Mutating a minibinder against a JAB domain

The target, a JAB domain-containing protein from Gammaproteobacteria: MVDKELVFQAQDESLVVISIGVANILTSYRQLSDSSPESAGVLIGERRDVHIVIKTVSEPSPWDIRSRFMVDRVSKYHQKVVDDAFKKNNGEWQYLGEWHTHPEDVPKPSMTDYSSWHKNLKSSDPLILIIAGRRDFWVGKKIQDNIEVLKQV

The starting binder, 64 residues long: MTKYILTIYKFPNDGFAIGEAEDEEGNRKSYLPRKYTEDIEIFKNEFLEKKGLKPEQIVKVIVR

Structure prediction before any mutation:
Amino acid sequence: MVDKELVFQAQDESLVVISIGVANILTSYRQLSDSSPESAGVLIGERRDVHIVIKTVSEPSPWDIRSRFMVDRVSKYHQKVVDDAFKKNNGEWQYLGEWHTHPEDVPKPSMTDYSSWHKNLKSSDPLILIIAGRRDFWVGKKIQDNIEVLKQV
Amino acid sequence: MTKYILTIYKFPNDGFAIGEAEDEEGNRKSYLPRKYTEDIEIFKNEFLEKKGLKPEQIVKVIVR
């Protein structure tokens, strides 16, 4: 169980905070056995100027066969989660990006991950990308076409 | 010596705050103390210590 927030820092000193609840949810989806399915969802939370706090995530739909490419089905379900979070939190919680799992201990994005992100994630706001490996998290911050790998502090 | 505006972003429901000092050129120092306090002066002093700043370098404190 994670008992404290995970904090990541960009080169511009902006902070990205993964709340305790989110860190525990992501940990519960780690691919710890050879048969573990990949999981994916969206990140939801607050922007405070340049700082980002991830307050909740969407989790895989109970109707989906879990894979990295559950785009159409995942999109409808996950959009409802985003919309509900926005409504419940006085419009202060918004879509912040996405997460998925990798089966290796220390995750790194594949070329497919990079291609998918560049193709599908279009926003004027910074977006956060999280890969949950078996042991570590990889966290990136996408601003336009650039992705910065963040350092845990 | 370089002067900063310190902004304190409060997250009371989460039990932390983010401190951010920004100078006139936009250079930033940020810190998230693990021990949350409602006392602005205590927070400011911890921030100064961790970032190696003197009290006179903070020209304004903004709480958000």

The site lies mostly on target strands, where nonpolar Val7, Leu15, Val17 and Val53 sit among Glu13, Arg48, His51 and Lys55. Loops contribute Glu5, Asp12, Asp49 and Val50. Every structure here, and every gain, loss or lack of change, is estimated by computation rather than measured. All mutations are in the binder, and each trial is compared with the baseline, the best design up to that point.

How would binding shift if the binder took on arginine 28 to tryptophan? Prediction: it would probably weaken sharply. From the third strand, Arg28 forms a salt bridge with target Asp12, hydrogen-bonds to its backbone and lies against Glu13 and Val50. Tryptophan keeps the backbone bond and the Val50 contact but has no charge, which this acidic patch seems to want.

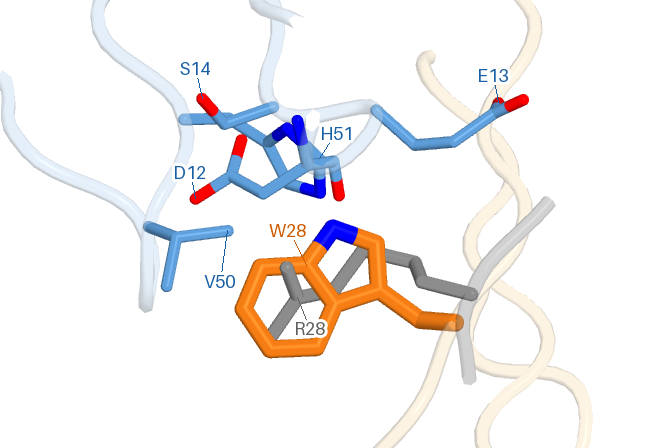
Arginine 28 to tryptophan near target Asp12, Glu13 and Val50, with the old side chain gray, the new one orange and target residues blue. Each close-up shows one of several predicted models, with close polar atoms joined by dashes; the text goes by what most predictions agree on, which may be fewer bonds.

Is binding preserved, improved or reduced following arginine 28 to glutamate with lysine 29 to arginine? Prediction: greatly reduced. The variant cannot be placed reliably on the target. Glutamate could repel target Asp12 and Glu13, while the neighboring Lys29 only grazes Glu13 in the baseline, but the mutations are not separated.

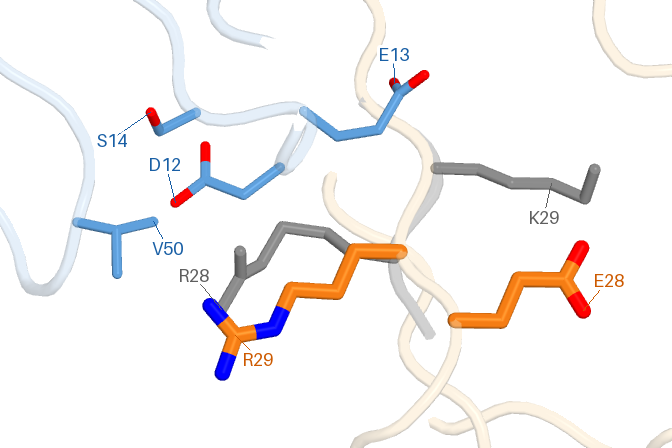
Arginine 28 to glutamate and lysine 29 to arginine, overlaid on the baseline pose near target Asp12 and Glu13.

What's the binding outcome of serine 30 to arginine? Prediction: a large reduction, with no dependable binding geometry. Ser30, on the third strand, hydrogen-bonds with the backbone of target Glu13 and nestles against Leu15. Arginine may be too bulky for so close an approach.

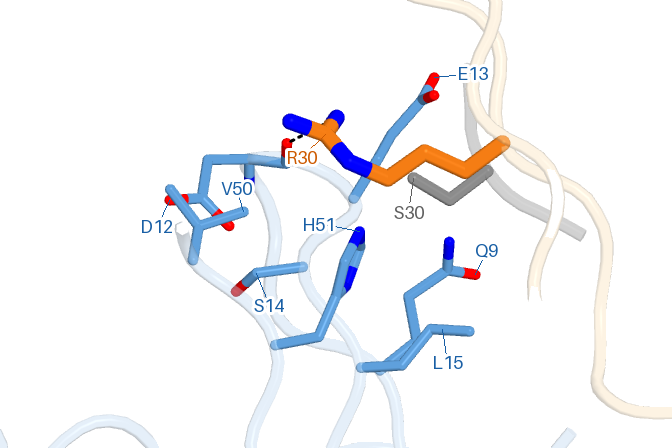
Serine 30 to arginine near target Gln9, Glu13 and Leu15.

What happens when the binder carries arginine 28 to leucine and lysine 51 to tyrosine? Prediction: binding probably deteriorates badly. Leu28 still touches target Glu13 but gives up Asp12 and Val50. Binder position 51, in the helix, goes from brushing Glu13 to no lasting contact, so position 28 is the likelier cause.

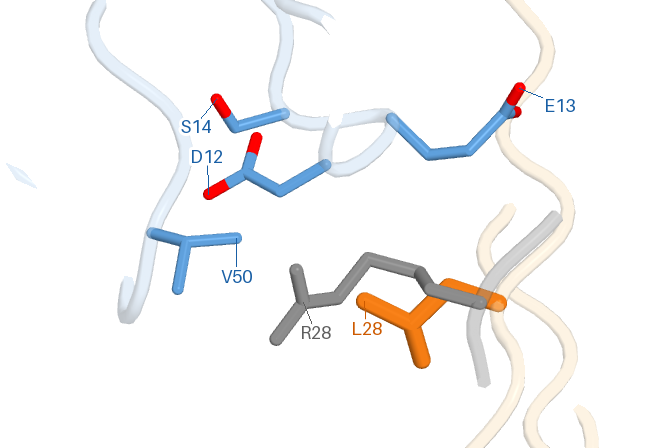
Arginine 28 to leucine near target Asp12, Glu13 and Val50.

Does binding survive lysine 10 to arginine with leucine 32 to phenylalanine intact? Prediction: yes, and it improves. Position 10, on the first strand, keeps its backbone hydrogen bond to target Arg48. On the third strand, Leu32 meets only target Val17, whereas Phe32 also reaches Glu5 and Val7. Binder Ser30 gains hydrogen bonds to target Gln9 and Glu13. The ring plausibly covers the valines better, though neither mutation is tested alone. Both enter the baseline.

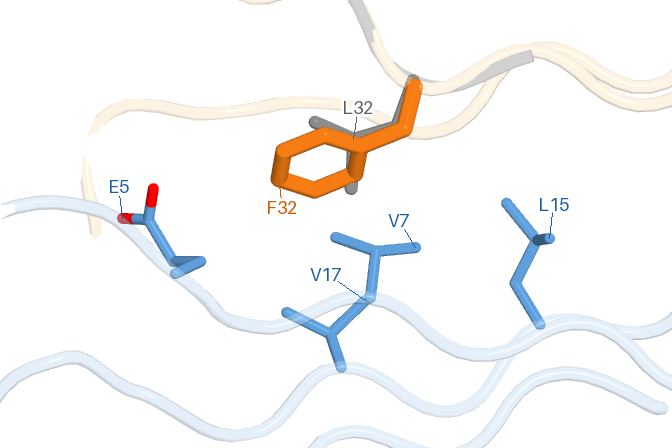
Leucine 32 to phenylalanine near target Glu5, Val7 and Val17.

How would binding shift with isoleucine 5 to valine? Prediction: it would probably not shift. Neither side chain at this first-strand position makes lasting contact with the target, and the baseline keeps isoleucine.

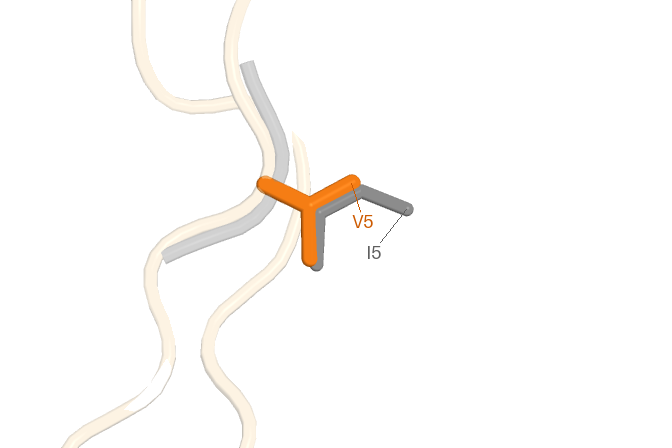
Isoleucine 5 to valine, with no target residue close enough to draw.

Is binding preserved, improved or reduced following glutamate 20 to glutamine with lysine 35 to glutamate? Prediction: preserved. On the second strand, Gln20 keeps the hydrogen bond to target His51 and replaces a like-charge encounter with Asp49 by a hydrogen bond. Loop position 35 stays out of contact. Binder Arg34, however, loses hydrogen bonds to the target backbone at Glu5 and Val153, perhaps offsetting any gain. Neither mutation is kept.

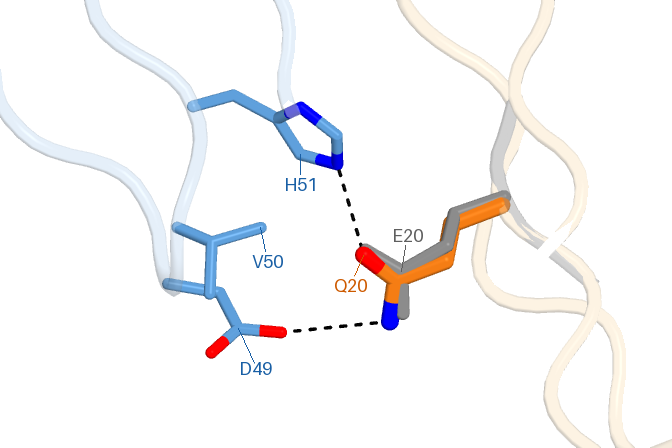
Glutamate 20 to glutamine near target Asp49 and His51.

What's the binding outcome of arginine 28 to serine with phenylalanine 32 to serine? Prediction: a steep reduction, and the pose becomes uncertain. The binder sheds both its charge for target Asp12 and its ring over Val7 and Val17. Either loss might suffice.

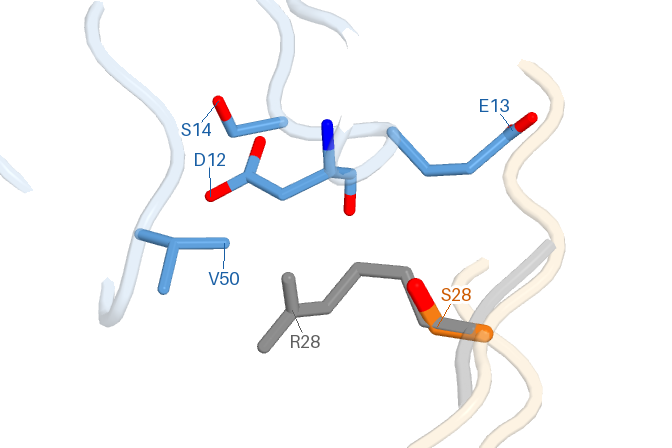
Arginine 28 to serine, overlaid on the baseline pose near target Asp12 and Glu13.

What happens when the binder carries arginine 28 to glutamine and serine 30 to valine? Prediction: binding probably deteriorates greatly. Neutral Gln28 only skims the target around Asp12. Val30 rests against target Glu13, Leu15 and His51, but the serine's hydrogen bonds to Gln9 and Glu13 are gone. Both mutations may contribute.

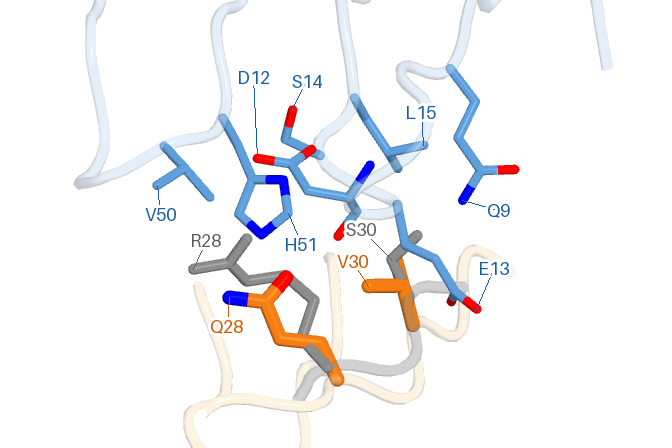
Arginine 28 to glutamine and serine 30 to valine near target Asp12, Glu13, Leu15 and His51.

Does binding survive arginine 28 to histidine intact? Prediction: no, it weakens severely. Histidine, shorter and usually uncharged, makes only glancing contact with target Asp12 and Glu13. Like tryptophan, it suggests that hydrogen-bonding ability cannot replace arginine's long reach and charge.

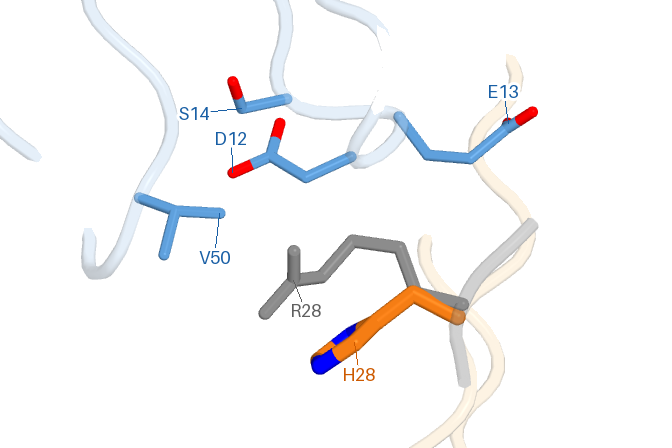
Arginine 28 to histidine near target Asp12, Glu13 and Val50.

How would binding shift with lysine 35 to aspartate? Prediction: probably very little. This loop position has no persistent target contact with either charge, and lysine stays.

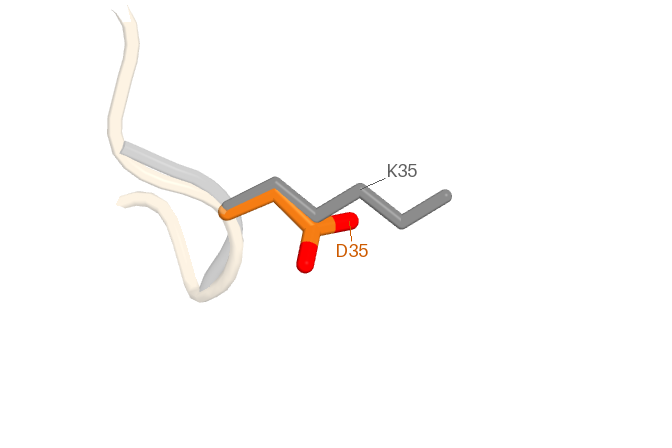
Lysine 35 to aspartate, with no target residue close enough to draw.

Is binding preserved, improved or reduced following proline 33 to isoleucine? Prediction: improved. Neither residue, at the end of the third strand, holds a contact with the target. Next door, however, binder Arg34 gains a salt bridge with target Glu5 and leans against Lys4, while losing its bond to the Val153 backbone. Binder Ser30 also loses its added bonds to target Gln9 and Glu13. Replacing the rigid proline with a strand-friendly residue may let the following loop settle better. Ile33 joins the baseline.

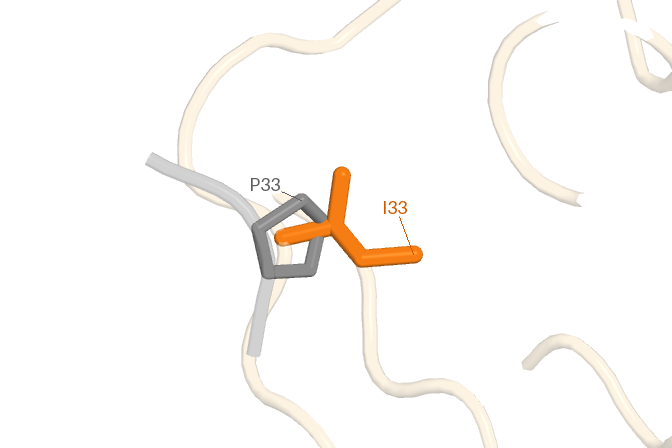
Proline 33 to isoleucine, with no target residue close enough to draw.

What's the binding outcome of phenylalanine 32 to serine? Prediction: a large reduction. Serine retains only target Val7, losing Glu5 and Val17. Binder Phe16 also loses touch with target Glu5, and binder Arg34 loses its bond to that residue's backbone. A large nonpolar side chain appears to anchor this end of the interface.

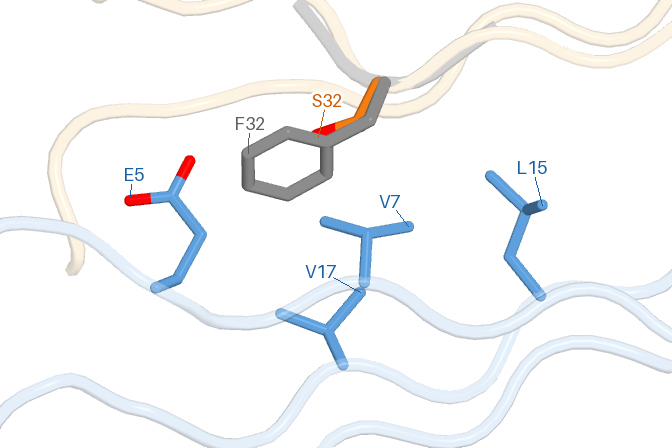
Phenylalanine 32 to serine near target Glu5, Val7 and Val17.

What happens when the current baseline carries isoleucine 5 to valine? Prediction: binding probably stays level. The position again lies clear of the target, and the mutation is not kept.

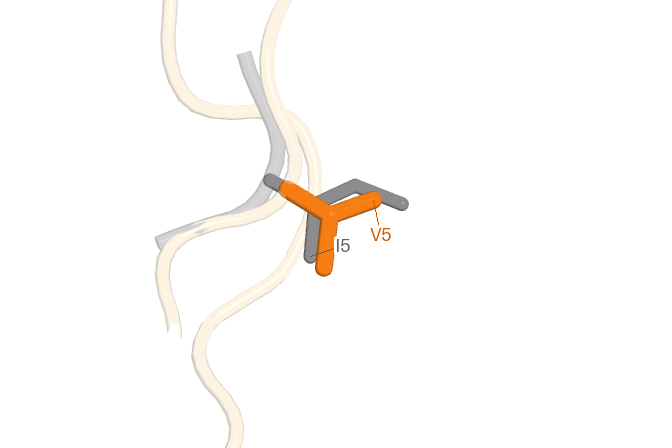
Isoleucine 5 to valine, with no target residue near enough to show.

Does binding survive phenylalanine 11 to leucine with arginine 28 to glutamate intact? Prediction: no, it weakens drastically, and no trustworthy pose emerges. Phe11, on the first strand, lies against target Arg48 and Val53. Leucine might cover them less well, but the charge reversal beside target Asp12 could explain the result by itself.

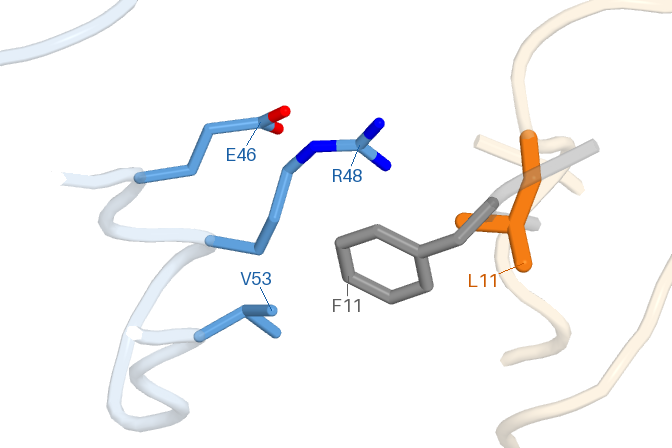
Phenylalanine 11 to leucine, overlaid on the baseline pose near target Glu46, Arg48 and Val53.

How would binding shift with glutamate 20 to glutamine and arginine 64 to glutamate? Prediction: it would probably hold steady. Gln20 again hydrogen-bonds to target Asp49 and His51. On the fourth strand, position 64 trades its salt bridge with Asp49 for a backbone hydrogen bond to target Arg48. That bridge seems dispensable, at least alongside Gln20. The baseline is unchanged.

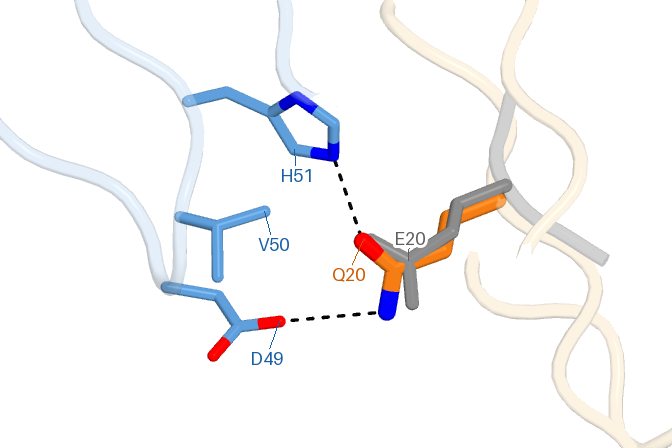
Glutamate 20 to glutamine beside target Asp49, Val50 and His51.

Is binding preserved, improved or reduced following isoleucine 18 to lysine with glutamate 20 to leucine? Prediction: greatly reduced, with the binder's placement in doubt. On the second strand, Ile18 sits against target Leu15 and His51, and Glu20 hydrogen-bonds to His51. The pair puts a charge at a nonpolar contact and removes a polar partner, and either could be responsible.

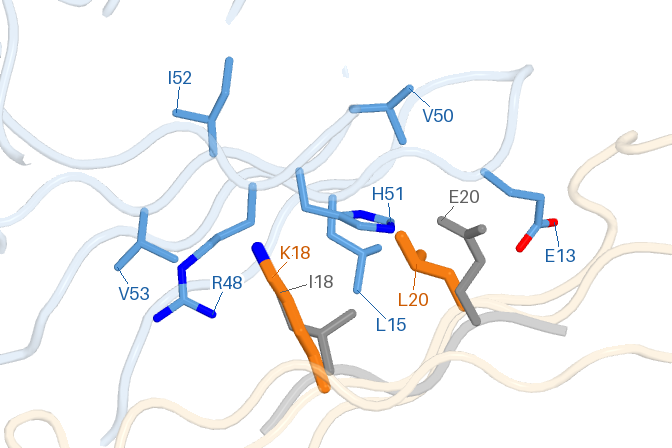
Isoleucine 18 to lysine and glutamate 20 to leucine, overlaid on the baseline pose near target Leu15 and His51.

What's the binding outcome of serine 30 to valine with phenylalanine 32 to threonine? Prediction: a large reduction. Val30 adds contact with target His51 but forfeits the backbone hydrogen bonds with Glu13. Thr32 scarcely reaches target Val7 and Leu15. Since serine at 32 is already costly alone, the share due to Val30 is unclear.

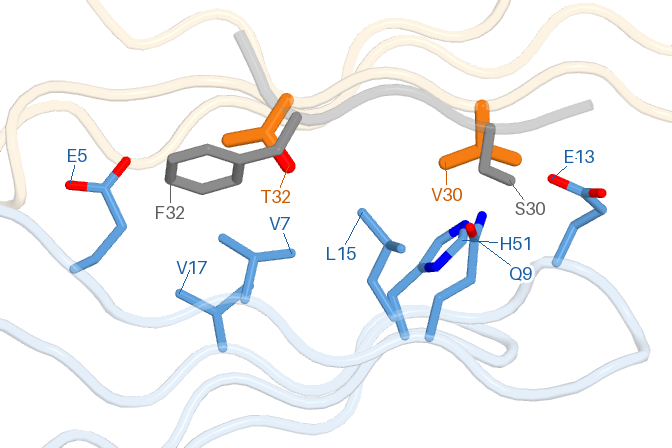
Serine 30 to valine and phenylalanine 32 to threonine near target Val7, Glu13, Leu15 and Val17.

What happens when the binder carries arginine 34 to leucine? Prediction: binding probably deteriorates, though less than with the mutations at 28. Leucine just brushes target Glu5, losing the salt bridge, the backbone hydrogen bond and the contact with Lys4. A long, positive side chain seems to suit this loop.

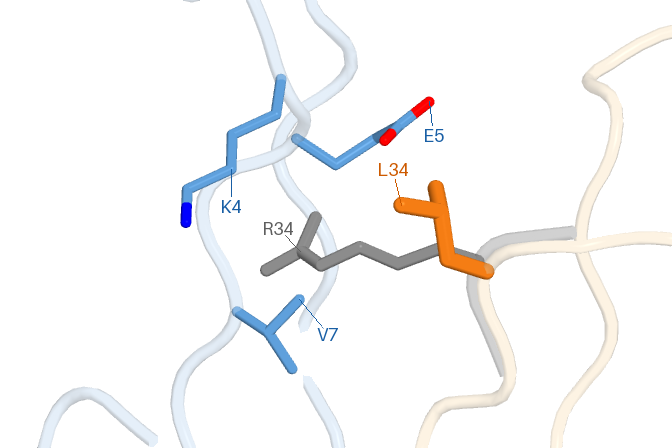
Arginine 34 to leucine near target Lys4, Glu5 and Val7.

The best design overall carries lysine 10 to arginine, leucine 32 to phenylalanine and proline 33 to isoleucine. It is predicted to bind far better than the start, with a confidently modelled interface.

Its sequence: MTKYILTIYRFPNDGFAIGEAEDEEGNRKSYFIRKYTEDIEIFKNEFLEKKGLKPEQIVKVIVR

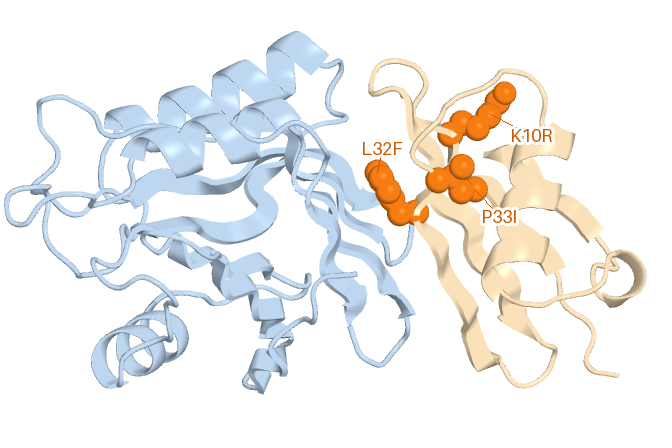
The final complex, with the target pale blue, the binder pale orange and side chains that differ from the start as orange spheres.

So what does this target want? The predictions favor a binder whose third strand and following loop offer arginine at 28 for target Asp12, a small serine at 30 against the Glu13 backbone, phenylalanine at 32 over Val7 and Val17, and arginine at 34 for Glu5. Isoleucine is preferred to proline at 33, apparently for an indirect reason.

Binder Phe11, Phe16 and Ile18 cover target Val53, Val17 and Leu15, while binder Tyr9 and Asp14 engage target Asp49 and Lys55, though none is tested alone. Position 20 accepts glutamate or glutamine as a partner for target His51, and positions 5, 35 and 64 tolerate the mutations tried. The predictions argue against neutral or acidic residues at 28, a bulky one at 30, small polar ones at 32, leucine at 34, and lysine at 18 combined with leucine at 20.